# Designing a nanobody against a Thermoplasma MoaD-related protein

The starting design was a 117-residue nanobody, modelled against a helix and neighbouring strand of a MoaD-related protein from Thermoplasma. All structures and binding outcomes here came from computation, not experiment.

Target sequence: MRCVQMDVTVKYFAYYRERVGKDSEKIQLDQGKRISDLIDMLMARYPGIFNEKNLFVARNYRYADRGEALSDGDVVAIMPHVSGG

Starting nanobody: QLQLVESGGGLVQAGGSMRLSCAASGSISGALMGWHRQAPGKQRELVAAITDGVRLYDDSVKGRFTISRDNTKNTVYLQMNSLKVEDTAVYYCARLDKHKKPPGYYWGQGTQVTVSS

Predicted complex (target, then binder):
């Protein structure tokens, strides 16, 4: 049985955009995968760039929990969580 | 202790296809597996990466290469279509195991892919 695959666009902002060197990137996932699966791939791809404590994730322009499932065509924004310092 | 053995490389004409295989001596379930390549005089670069159900491709190969895995055979594949002379490199299978202490990459010995025009 062949799994249905999804394409998700990751958009990088601020510090992450500068360090990754790209505005966006497409990730292909099997149906049922979650934002946490996407983040795990990115942390492995770009070691030393992503800090989980400072990582803010939005799915389709709203805050998203990392346990949230992804859908085909989703846009996942990755940006630093700005602390008030 | 983990062994990664690449196979399937060789000489192919531009526009052609080739499939690389990477056999692991142990389970690859839960691991990030990948194919990297190194052209003469260049740094080793990621070509494609896969976890269980998540795939990422370098922009230079997107739409032409497909990474896949068979956990029951502990094998990762790279299907390469529409090959270009620029794809000429030694291709290395790699594994990142986050449970290893310290975390790190395991590399195979590499397989040469040569694309002639």
């Amino acid at each position: 049985m062949r799994c249905v695959q999804m394409d998700v666009t990751v958009k990088y902002f601020a510090y992450y955009r500068e360090r990754v060197g790209k505005d966006s990137e497409k990730i292909q996932l099997d149906q049922g995968k979650r934002i946490s699966d996407l983040i795990d791939m990115l942390m492995a791809r770009y070691p030393g760039i992503f800090n989980e404590k400072n990582l803010f994730v939005a799915r389709n322009y709203r805050y998203a929990d990392r346990g949230e499932a992804l859908s085909d065509g989703d846009v996942v924004a990755i940006m630093p969580h700005v602390s008030g310092g | 202790q983990l062994q990664l053995v690449e196979s399937g490389g060789g000489l192919v004409q531009a526009g052609g296809s080739m499939r690389l295989s990477c056999a692991a001596s142990g389970s690859i379930s839960g691991a990030l597996m990948g194919w990297h390549r190194q052209a003469p005089g260049k740094q080793r670069e990621l070509v494609a990466a896969i976890t269980d159900g998540v795939r990422l491709y370098d922009d230079s190969v997107k739409g032409r290469f497909t990474i896949s895995r068979d956990n029951t055979k502990n094998t990762v594949y790279l299907q390469m279509n529409s090959l270009k002379v620029e794809d000429t490199a030694v291709y290395y299978c790699a594994r990142l195991d986050k449970h290893k202490k310290p975390p790190g990459y395991y590399w195979g010995q590499g397989t040469q892919v040569t694309v002639s025009s």

Residues are numbered sequentially along each chain, not by an antibody scheme. In the binder's CDR2, G53 and R55 formed backbone hydrogen bonds with target D30 and Q28, while A49, V54 and L56 gathered around target M41. Binder L32 and L96 met target A44, and framework L46 lay against target R45. Each mutant was built from the best design so far, the incumbent, and compared with it.

## 1. L32→K

In CDR1, L32 rested against target A44. Lysine here was expected to hurt greatly, and the mutant could not be placed reliably on the target. Burying a charge beside alanine's methyl group was probably costly. The starting design remained the incumbent.

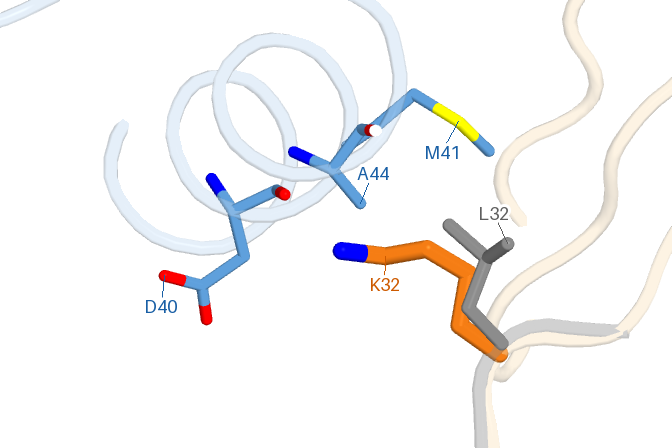
L32→K laid onto the earlier pose, with the old side chain gray, the new one orange and target D40, M41 and A44 blue. The close-ups each come from a single predicted structure, whose polar contacts are dashed; the discussion ignores those that don't recur across predictions.

## 2. Y105→W

Y105 in CDR3 only grazed target A44. With tryptophan, the modelled interaction got much weaker, and no dependable pose emerged. So slight a contact did not explain the loss, although the larger ring may have disturbed the loop. Tyrosine stayed.

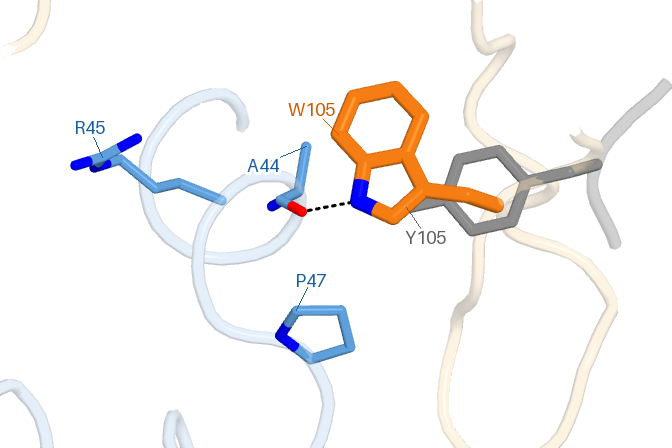
Y105→W beside target A44, R45 and P47.

## 3. L96→F

L96, also in CDR3, leaned on target A44. The phenylalanine mutant was expected to be a stronger binder and became the incumbent. F96 kept that contact and reached target P47, suggesting that its ring covered more of the nonpolar surface at the helix's end.

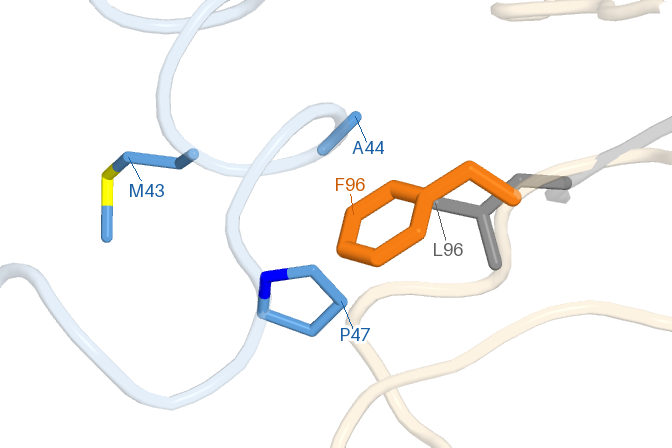
L96→F with target M43, A44 and P47.

## 4. P103→E

CDR3's P103 brushed target P47. Changing it to glutamate left the modelled interaction about the same. E103 made equally light contact, perhaps keeping its charge in solvent. The mutation was not carried forward.

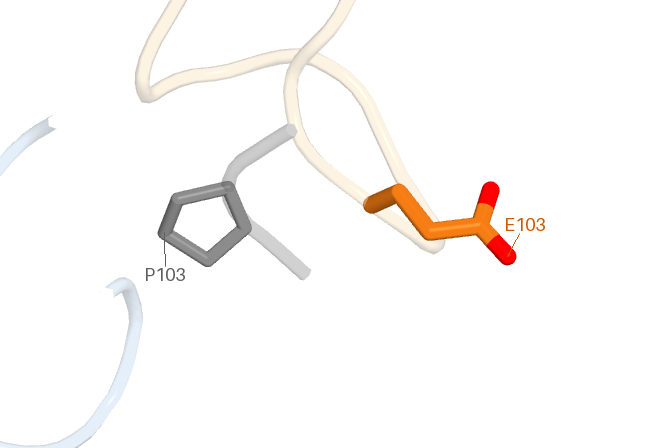
P103→E, with the old binder laid onto the new pose and no target residue near enough to draw.

## 5. L32→V/D52→R

In the incumbent, L32 touched target M41 and A44, and CDR2's D52 made a backbone hydrogen bond to target K33. Together the mutations were expected to hurt, and neither was kept.

V32 retained leucine's partners and added target D40, while R52 preserved the hydrogen bond and formed a salt bridge with target D37. Binder F96 also reached target M43, and binder K98 paired with target D40. These gains did not explain the decline, and neither mutation could be blamed alone.

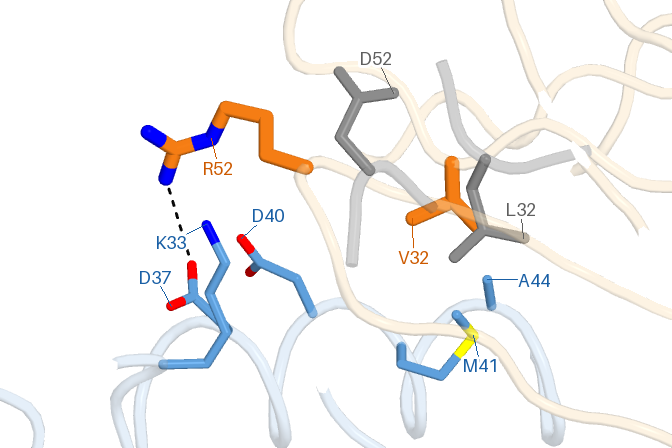
L32→V/D52→R among target K33, D37, D40, M41 and A44.

## 6. I50→V/G53→L

Within CDR2, I50 lightly touched target M41, and G53 bonded backbone to backbone with target D30. This mutant was expected to be a much weaker binder and was dropped. It had no reliable placement. A side chain at position 53 may have obstructed the backbone pairing, though I50→V could have contributed.

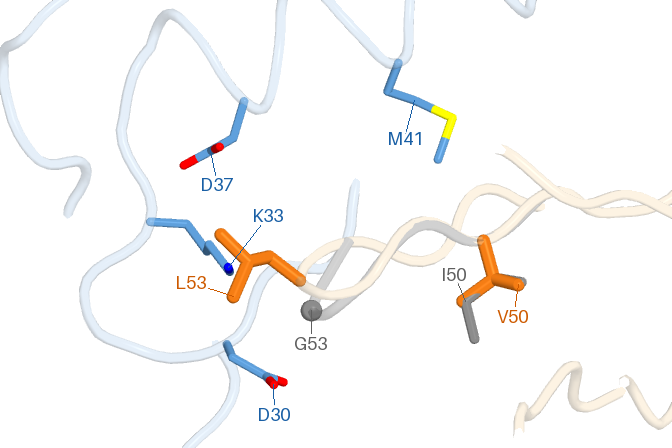
I50→V/G53→L laid onto the earlier pose, with target D30, K33, D37 and M41.

## 7. D52→F

Binder D52 engaged target K33 through a backbone hydrogen bond. Phenylalanine was expected to hurt severely, leaving the binding geometry uncertain. A bulky hydrophobic ring probably suited this polar spot less than a small acid near lysine did. Aspartate was retained.

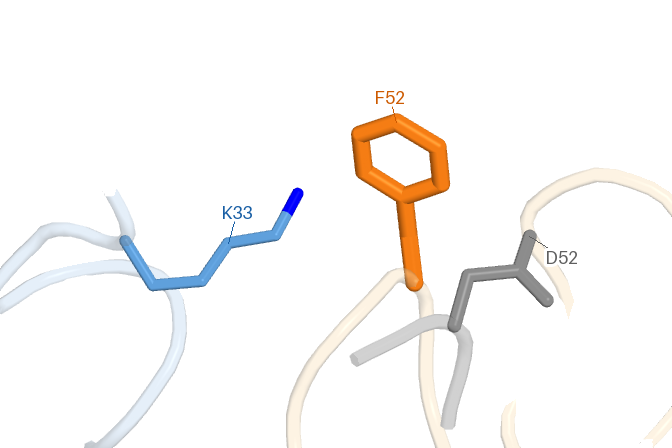
D52→F next to target K33.

## 8. G53→D/L56→F

Binder G53 paired with the backbone of target D30, while L56 nestled against target I27 and R45. When both were replaced, the modelled interaction got far weaker, and the incumbent stood. No trustworthy pose was found. Aspartate might have repelled target D30 or strained the loop, and phenylalanine might have crowded its site, but these effects could not be separated.

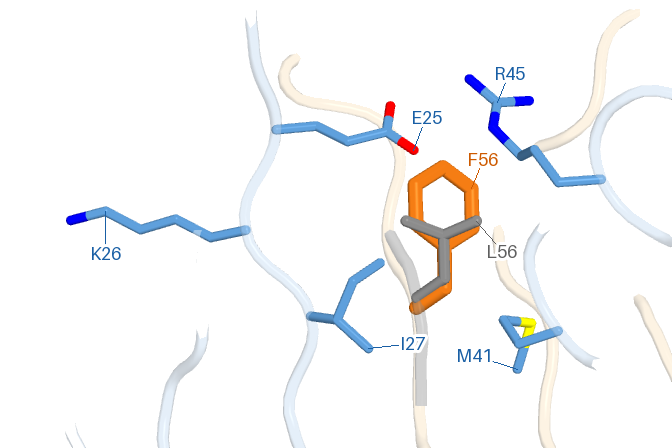
L56→F from the double mutant, laid onto the earlier pose beside target E25, K26, I27, M41 and R45.

## 9. L32→I/G104→W

Binder L32 contacted target M41 and A44, whereas G104 in CDR3 had no consistent partner. The pair of mutations was expected to help, and both joined F96 in the incumbent.

I32 sat against target D40 and A44. W104 covered target A44 and hydrogen-bonded to its backbone, plausibly because indole offers both a broad face and an NH donor. Salt bridges appeared from binder D59 to target K22 and from binder K98 to target D40, and F96 reached target M43. Neither mutation was tested alone, so the credit belonged to the pair.

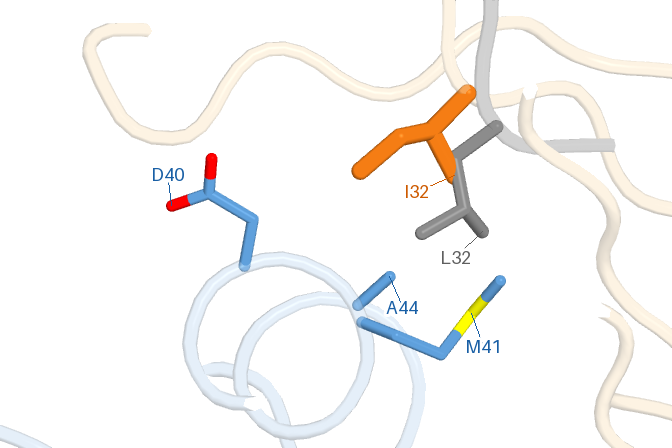
L32→I from the double mutant, with target D40, M41 and A44.

## 10. D52→T

Binder D52 still made its backbone hydrogen bond to target K33. The threonine mutant was expected to be a weaker binder and was set aside. The bond survived, but binder K98 lost its packing against target E52. Removing a negative charge near the target lysine may have mattered, consistent with the arginine and phenylalanine mutants.

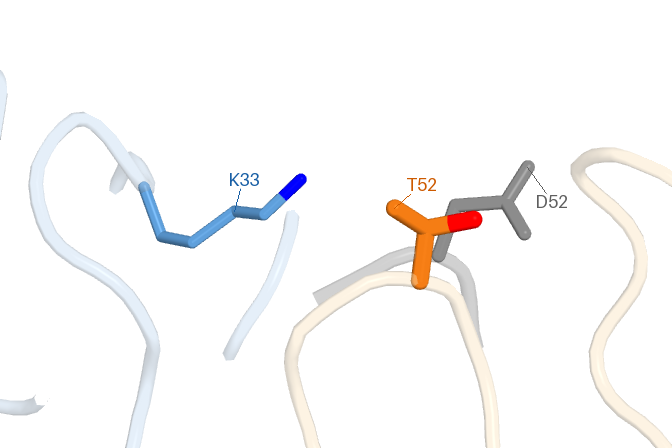
D52→T alongside target K33.

## 11. P103→E

In the updated incumbent, P103 still skimmed target P47. Glutamate was again expected to make little difference, so proline stayed. E103 found no lasting partner. Binder K98 shifted its packing from target M43 and E52 to D40, losing its E52 salt bridge, while binder P102 picked up target M43. These exchanges may have roughly cancelled.

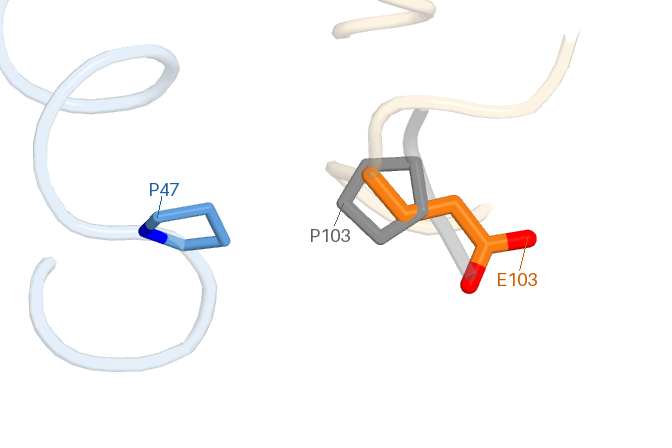
P103→E near target P47.

## 12. I32→M/D58→Y

Binder I32 lay against target D40 and A44, and CDR2's D58 made marginal contact with target R45. The modelled interaction got much weaker with these mutations, and both were discarded. No credible pose remained. Flexible methionine may have fitted the helix poorly, or tyrosine may have removed an attraction to the arginine.

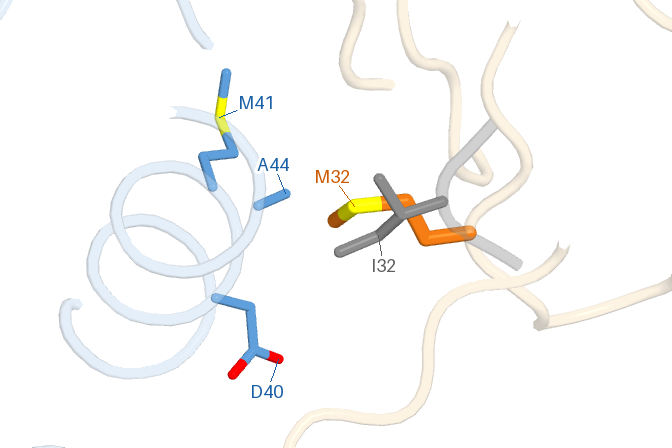
I32→M from the double mutant, facing target D40, M41 and A44.

## 13. G53→V

Binder G53, the backbone partner of target D30, was now changed alone. Valine was expected to hurt badly and was not adopted. The mutant lacked a settled pose, so replacing glycine was enough to upset the model. Valine's branched side chain probably clashed or restricted the backbone angles.

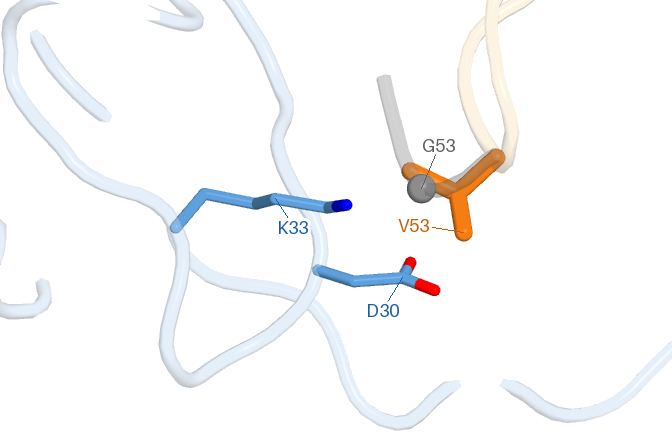
G53→V with target D30 and K33.

## 14. G53→W

The same glycine, bonded to target D30, was next exchanged for tryptophan. The result was expected to be a far weaker binder, with no convincing placement, and glycine stayed. Every replacement here had fared similarly despite differing chemistry, which suggested a need for glycine's small size or backbone freedom.

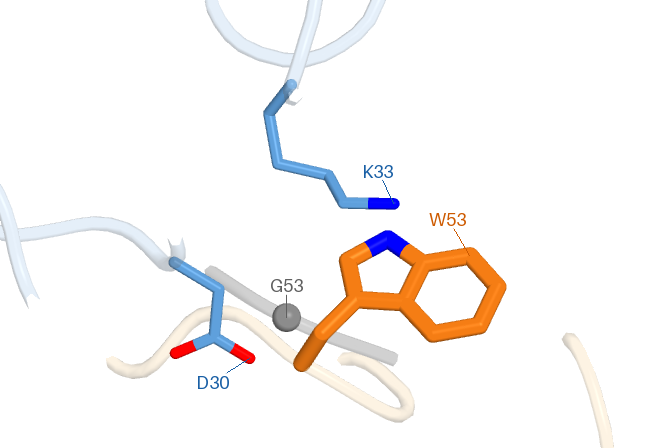
G53→W beside target D30 and K33.

## 15. T51→S

T51 in CDR2 pressed against target M41. With serine the modelled interaction got stronger, and this mutant became the incumbent. S51 scarcely reached the methionine, but binder I32 now contacted it. Removing a methyl group may have let the neighbouring side chains settle more comfortably.

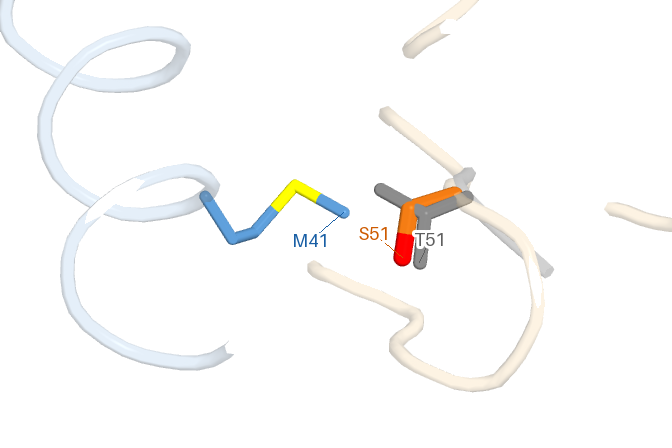
T51→S next to target M41.

## 16. L56→I

Binder L56 sat among target I27, M41 and R45. Isoleucine was expected neither to help nor to hurt, and leucine was kept. I56 held the same partners, although binder A49 lost contact with target M41. The site apparently accepted either aliphatic shape.

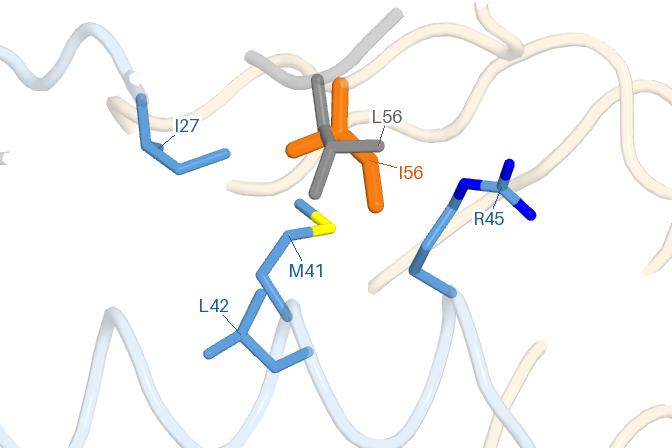
L56→I amid target I27, M41, L42 and R45.

## The final design and what the target wants

The best design carried L32→I/T51→S/L96→F/G104→W. It was expected to be a much stronger binder than the start, although its interface was predicted with only moderate confidence.

Final nanobody: QLQLVESGGGLVQAGGSMRLSCAASGSISGAIMGWHRQAPGKQRELVAAISDGVRLYDDSVKGRFTISRDNTKNTVYLQMNSLKVEDTAVYYCARFDKHKKPPWYYWGQGTQVTVSS

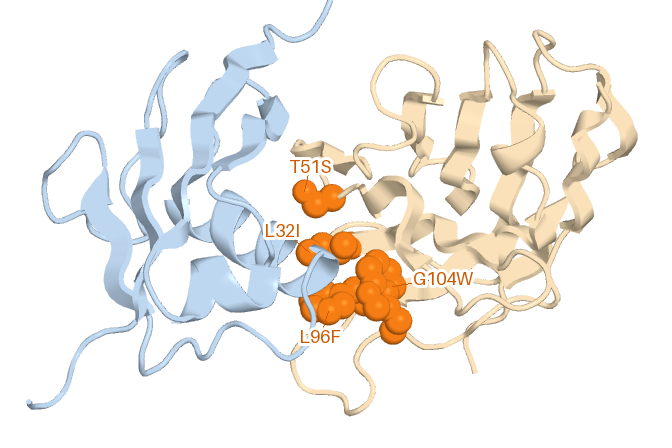
The final complex, with the target pale blue, the binder pale orange and side chains that differ from the start as orange spheres.

Along the target strand, the predictions favored backbone pairing through binder G53 and R55, with aspartate at position 52. Around target M41, they favored aliphatic side chains at binder positions 32, 49, 54 and 56, beside a small serine at 51. At the helix's end, they favored aromatic cover from binder F96 and, in combination with I32, W104. Salt bridges bordered this core, linking binder R55 to target D30, D58 to target R45, D59 to target K22, and K98 to target D40 and E52, though their individual worth was untested.

The predictions argued against replacing binder G53 or D52, placing lysine at 32, or enlarging Y105 to tryptophan. Overall they favored close nonpolar packing on the helix with the CDR2 backbone pairing left intact.